# Binder substitutions at the surface of a YCII-related protein

The target was a bacterial YCII-related domain-containing protein.

Target sequence: MKKFVVMLKDKKAGELTQELLIQHIEHLRKMNDEGKLFICGPFKDNDKAIQIILCESLGEAINLVESDPFVKEGYYATYEVSELLEANEENNWLIDIPQTKDNLT

Starting minibinder sequence: SPEAEAFVAEARRVIEALRRVRDADELEDRLQRFVQWVNAGYGAGILPDPETLSELLRTAARVHDEQAAEIERLEAERRRRGQ

Predicted starting complex, target first:
């Protein structure tokens, strides 16, 4: 399982209907029940939101995001998605991965 | 508009080019950059509507997954031949 970080952006100032909100929550609940949602939530500044999706490919992550009613209905008009390479004690904070080596001067 | 048509045409050429990528890490990097690029085009008003944006993203995801499966198949064949 890989982690894909989705930044939802360009929130449409306007009505978030209760119906749209419920549809969004059901989408989140479905992903969570399938083990595909690591964490999500809006930022406190009320203009962006994040979802960290657990799945096998970037293509799967995009399809999951495109299924979100907030994306389908344009409440968040755009998004970015990137795979997170998790840095932690077990992998020595990614000291030896190719990306780190390519970036070193 | 001609700008929108040119943008969509280029997006479709980029998606099709994914079928020629033979490295899995490069394939994923190209899709990530494509997602950023096409979303930026929509946010800037170049790409005119959200249905086109969604269709391009879903198409790119499908082509990516097809090509990722093909790369895995070819790598499995190389392993068998190399042993």
């Amino acid at each position: 399982m890989k982690k894909f970080v989705v930044m939802l952006k360009d929130k449409k100032a306007g009505e978030l209907t209760q119906e749209l909100l419920i549809q969004h929550i059901e989408h989140l609940r479905k992903m969570n029940d399938e083990g595909k949602l690591f964490i999500c939530g809006p930022f406190k500044d009320n203009d962006k939101a994040i979802q960290i999706i657990l799945c096998e490919s970037l293509g799967e992550a995009i399809n999951l995001v495109e299924s979100d009613p907030f994306v389908k209905e344009g409440y968040y008009a755009t998004y970015e998605v990137s795979e997170l390479l998790e840095a932690n004690e077990e992998n020595n904070w990614l000291i030896d991965i190719p990306q780190t080596k390519d970036n070193l001067t | 508009s001609p700008e929108a048509e040119a943008f969509v045409a280029e997006a479709r050429r980029v998606i099709e080019a994914l079928r020629r990528v033979r490295d899995a890490d490069e394939l994923e990097d190209r899709l990530q950059r494509f997602v950023q690029w096409v979303n930026a085009g929509y946010g800037a008003g170049i790409l005119p509507d959200p249905e086109t944006l969604s269709e391009l993203l879903r198409t790119a995801a499908r082509v990516h997954d097809e090509q990722a499966a093909e790369i895995e198949r070819l790598e499995a064949e190389r392993r068998r031949r190399g042993q």

All structures and binding outcomes described here were predicted by computer, not measured.

## Along helix 3

The first mutant, L57A, was predicted to be tolerated, and the starting design remained the reference, the best design so far. Leu57, on binder helix 3, had rested against target Glu66 and Tyr79, whereas alanine reached only Glu66. The leucine's extra bulk apparently contributed little.

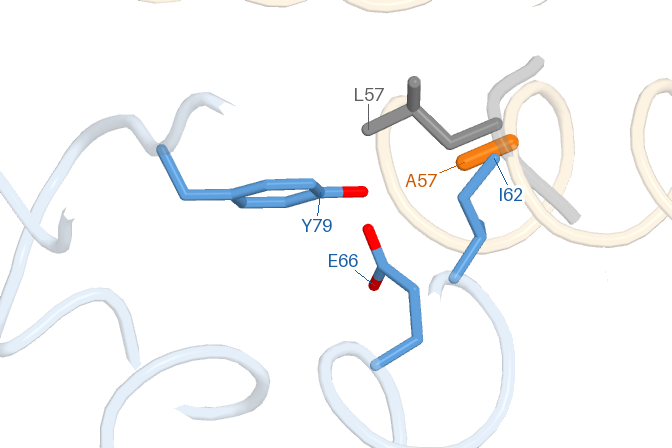
L57A near target Ile62, Glu66 and Tyr79, with the old side chain gray, the new one orange and target residues blue. In every panel, a dashed line is a polar contact in that particular model; the discussion ignores those that don't recur across predictions.

D65R was expected to reduce affinity. Binder Asp65 had hydrogen-bonded to target Ser57 and lain against Gly59. A long, positive arginine may have fitted poorly there, but the mutant gave no reliable pose to confirm this.

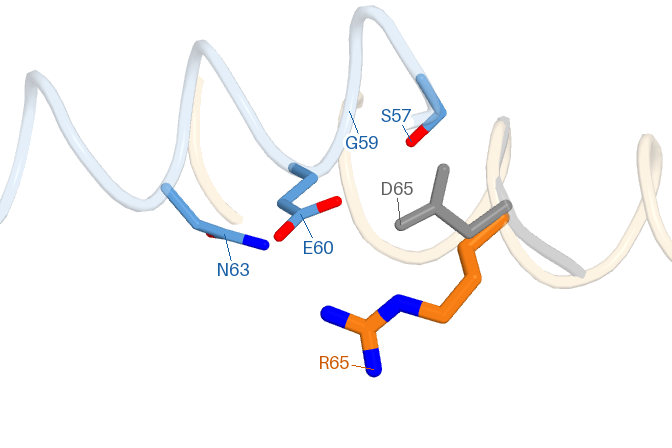
D65R laid onto the reference pose, with target Ser57, Gly59, Glu60 and Asn63.

Predicted affinity was also lower with L53Y. Binder Leu53 had only grazed target Ala77, and the mutant could not be placed with confidence. Perhaps the larger ring lacked room.

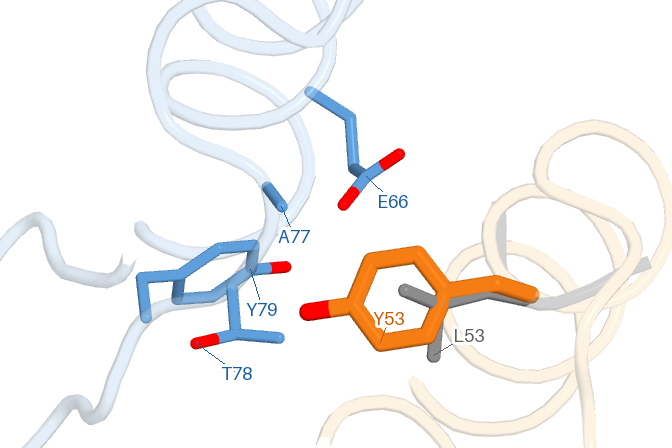
L53Y overlaid on the reference pose, near target Glu66, Ala77, Thr78 and Tyr79.

## The middle of helix 2

V35W was predicted to be severely damaging. Binder Val35 had nestled among target Ile62, Tyr79 and Val81, a hydrophobic patch spanning helix and strand. No dependable complex emerged with tryptophan, which was probably too large for the site.

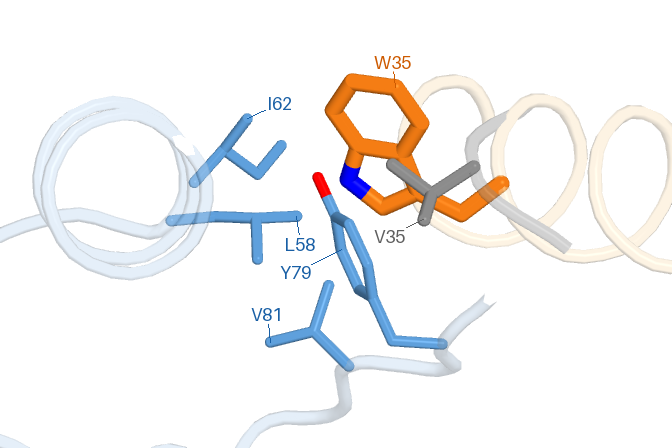
V35W placed on the reference pose, with target Leu58, Ile62, Tyr79 and Val81.

The modelled interaction got much weaker with Q32N. Binder Gln32 had leaned on target Ser82, while the mutant's placement was uncertain. Asparagine kept the amide but was one methylene shorter, suggesting that reach to the target strand mattered.

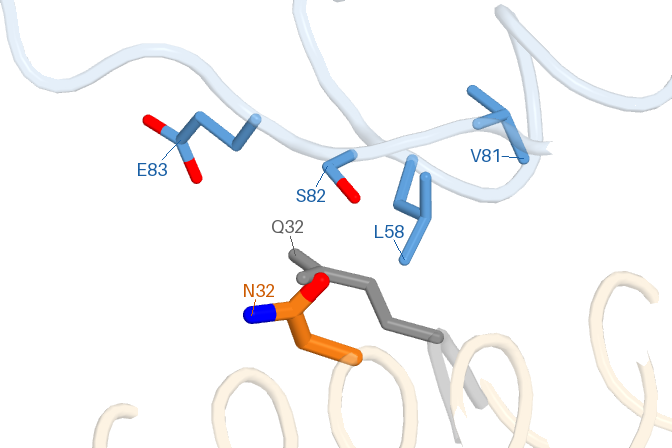
Q32N with target Leu58, Val81, Ser82 and Glu83.

## Around target Glu66, Leu58 and Ser57

L57R was predicted to strengthen binding, and this mutant became the reference. Like leucine, Arg57 lay against target Glu66 and Tyr79, but it added a salt bridge to Glu66 and hydrogen bonds to Tyr79 and the Ala77 backbone. Its charged tip plausibly suited this partly polar site, although binder Val35 lost some packing.

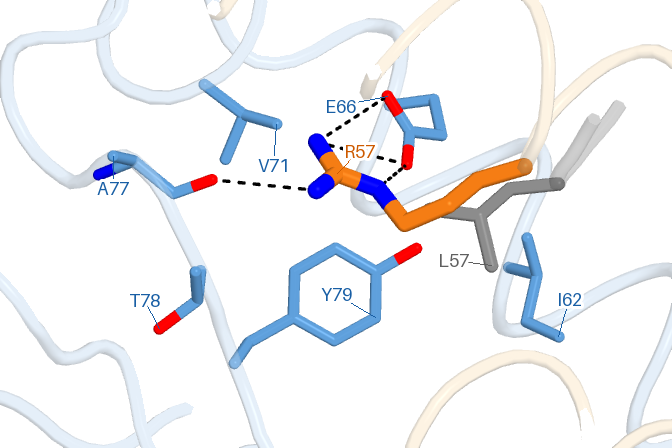
L57R among target Ile62, Glu66, Val71, Ala77, Thr78 and Tyr79.

E28D was expected to enhance affinity and was carried forward. Both acids, on binder helix 2, touched target Leu58, but Glu28 had also sat close to target Glu83. The shorter aspartate may have eased repulsion between the negative charges.

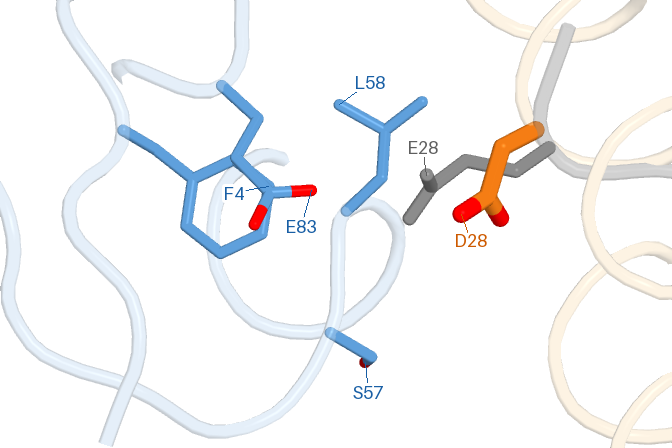
E28D beside target Phe4, Ser57, Leu58 and Glu83.

With A68L, predicted affinity was higher again, and the substitution joined the reference. Binder Ala68 had made no lasting target contact, and leucine merely brushed target Ser57. So light a touch did not explain the gain.

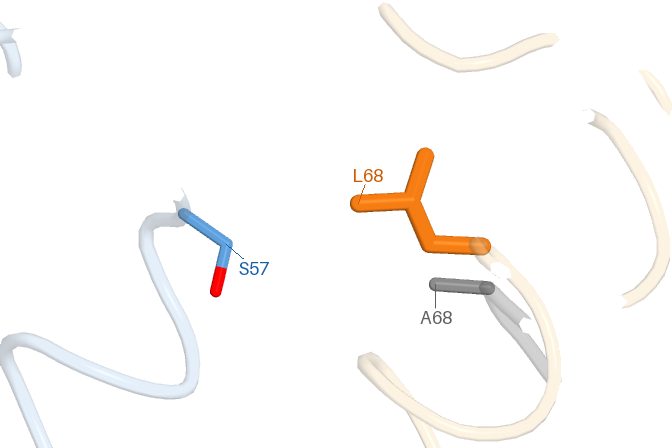
A68L next to target Ser57.

L31D was predicted to weaken binding sharply. Leu31, on binder helix 2, had packed against target Leu58 and Ile62, and aspartate yielded no trustworthy pose. Burying a charge against these hydrophobic side chains would probably have stripped away its water without offering a polar partner.

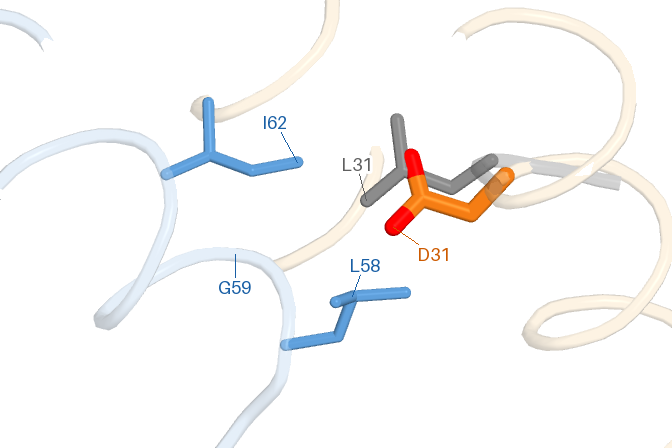
L31D superimposed on the reference pose, with target Leu58, Gly59 and Ile62.

## Helix 1 and the flank of helix 2

R20E left predicted affinity essentially unchanged and was not adopted. Neither side chain at this position on binder helix 1 engaged the target steadily, which probably explained why reversing the charge mattered so little.

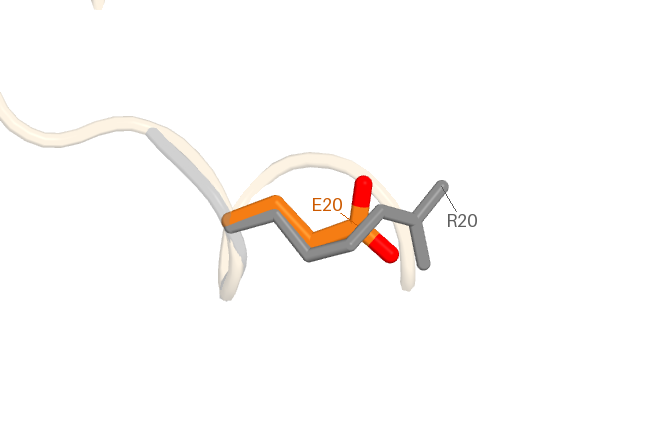
R20E, with no target residue near enough to draw.

The modelled interaction got weaker with Q36P. Neither glutamine nor proline held a steady target contact, yet binder Asp28 lost its packing against target Leu58, and binder Gln32 lost a hydrogen bond to target Ser82. Lacking a backbone amide hydrogen, proline may have distorted helix 2 and displaced these residues.

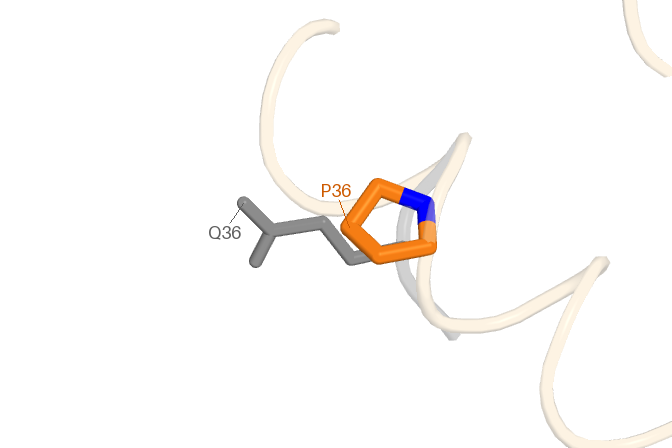
Q36P, with no target residue within drawing distance.

## Beside target Thr78 and Tyr79

The reversion R57L was predicted to be tolerated, and Arg57 stayed in the reference. Leucine gave up the salt bridge to target Glu66, but binder Val35 regained target Ile62 and Val81, and binder Arg58 again bonded to the Glu66 backbone. These changes may have balanced out, so arginine's earlier advantage seemed to depend on the surrounding design.

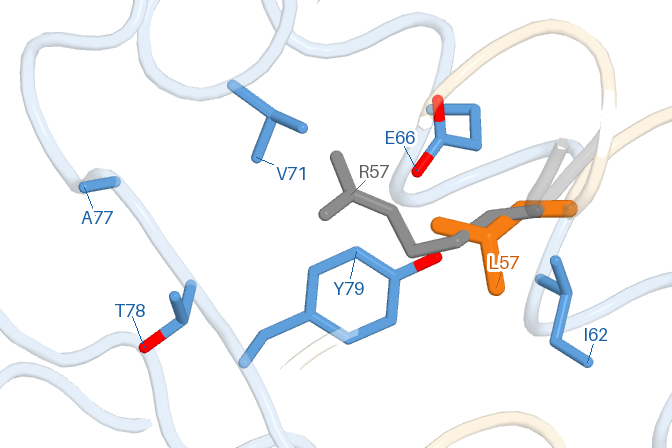
R57L with target Ile62, Glu66, Val71, Ala77, Thr78 and Tyr79.

G43R was predicted to be advantageous and entered the reference. Gly43, on binder helix 2, had lacked a steady partner, whereas arginine formed a salt bridge with target Asp10 in a loop and a hydrogen bond with target Thr78. These apparently outweighed the nearby positive charge of target Lys9. Replacing a flexible glycine may also have steadied the helix.

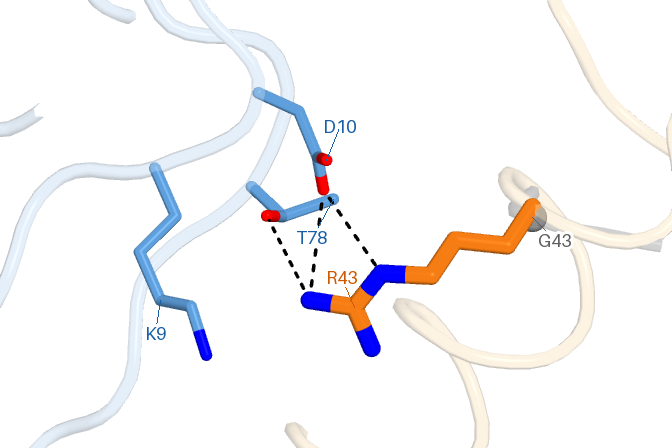
G43R near target Lys9, Asp10 and Thr78.

## Around target Gly59

Predicted affinity was far lower with H64I. His64, on binder helix 3, had only skimmed target Leu58 and Gly59. Isoleucine made no steady contact, and neighbouring Asp65 lost its hold on target Ser57, Gly59 and Glu60. The branched, nonpolar side chain may have changed how this part of the helix sat against the target.

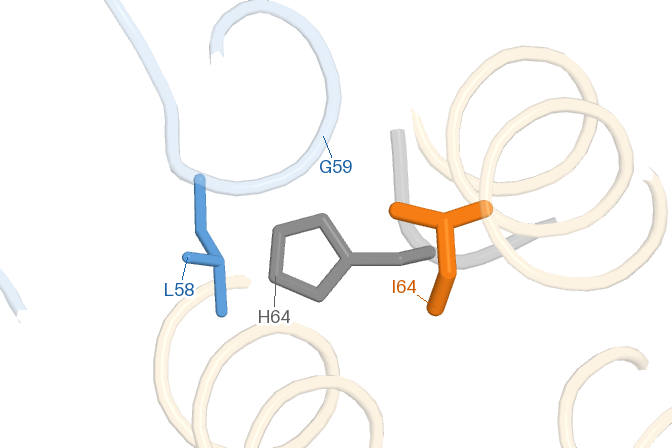
H64I beside target Leu58 and Gly59.

D65Q made little difference to predicted binding and was not retained. Glutamine exchanged aspartate's hydrogen bonds to target Ser57 and the Glu60 backbone for one to Asn63, while resting on Gly59 and Glu60. Binder His64 also settled against target Leu58 and bonded to the Gly59 backbone, possibly compensating.

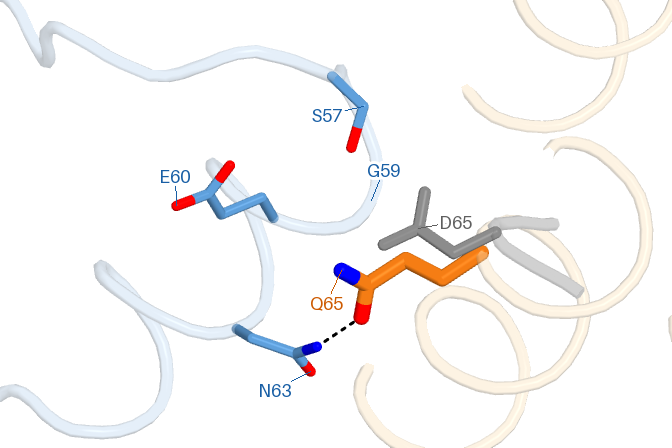
D65Q with target Ser57, Gly59, Glu60 and Asn63.

D65T was likewise predicted to be tolerated, leaving Asp65 in the reference. Threonine lost aspartate's hydrogen bonds and scarcely reached target Gly59 and Glu60, but binder His64 again engaged target Leu58 and Gly59. A negative charge thus seemed dispensable here, and arginine's earlier penalty more likely reflected its length or positive charge.

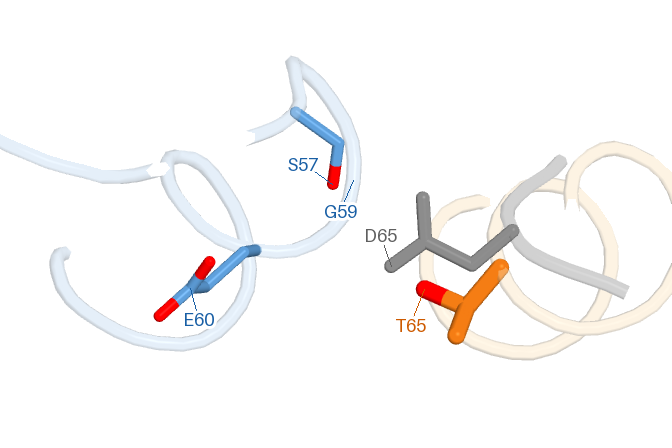
D65T near target Ser57, Gly59 and Glu60.

## Helix 2 opposite target Glu80

Q36P, now made in the reference carrying Arg43, was again expected to reduce affinity. Proline lost glutamine's faint contact with target Tyr79 and Glu80, and binder Asp28 once more parted from target Leu58. R57L had shed that same Leu58 contact without a predicted penalty, so helix distortion remained the likelier cause.

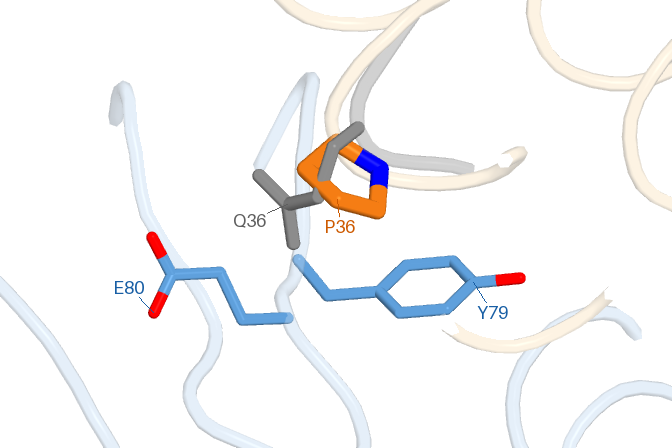
Q36P beside target Tyr79 and Glu80.

## The whole interface

The best design combined E28D, G43R, L57R and A68L. Its interface was modelled with confidence, and its predicted binding was far stronger than that of the starting design.

Final sequence: SPEAEAFVAEARRVIEALRRVRDADELDDRLQRFVQWVNAGYRAGILPDPETLSELRRTAARVHDEQLAEIERLEAERRRRGQ

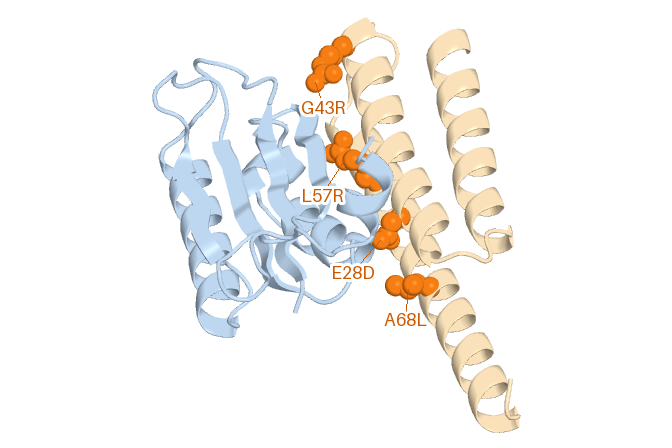
The final complex, with the target pale blue, the binder pale orange and side chains that differ from the start as orange spheres.

The predictions favored an interface carried by binder helices 2 and 3, with hydrophobic side chains of moderate size at its centre: Leu31 against target Leu58 and Ile62, and Val35 against target Tyr79. Beside them, binder Gln32 had the length to hydrogen-bond to target Ser82 and the Val81 backbone. Binder Asn39, Tyr42, Pro50, Ser54, Arg58 and Ala61 also made contacts, but their preferences went untested.

Around that centre, the predictions favored arginines facing target acids, with Arg43 at Asp10 and, less consistently, Arg57 at Glu66. They preferred aspartate to glutamate at binder position 28, although it still lay near target Glu83 in the final model, and leucine to alanine at 68. Histidine was favored over isoleucine at 64, while 65 accepted aspartate, glutamine or threonine.

The binder changes to avoid, by these predictions, were a negative charge at 31, a shortened amide at 32, large aromatic rings at 35 or 53, proline at 36 within helix 2, isoleucine at 64 and arginine at 65.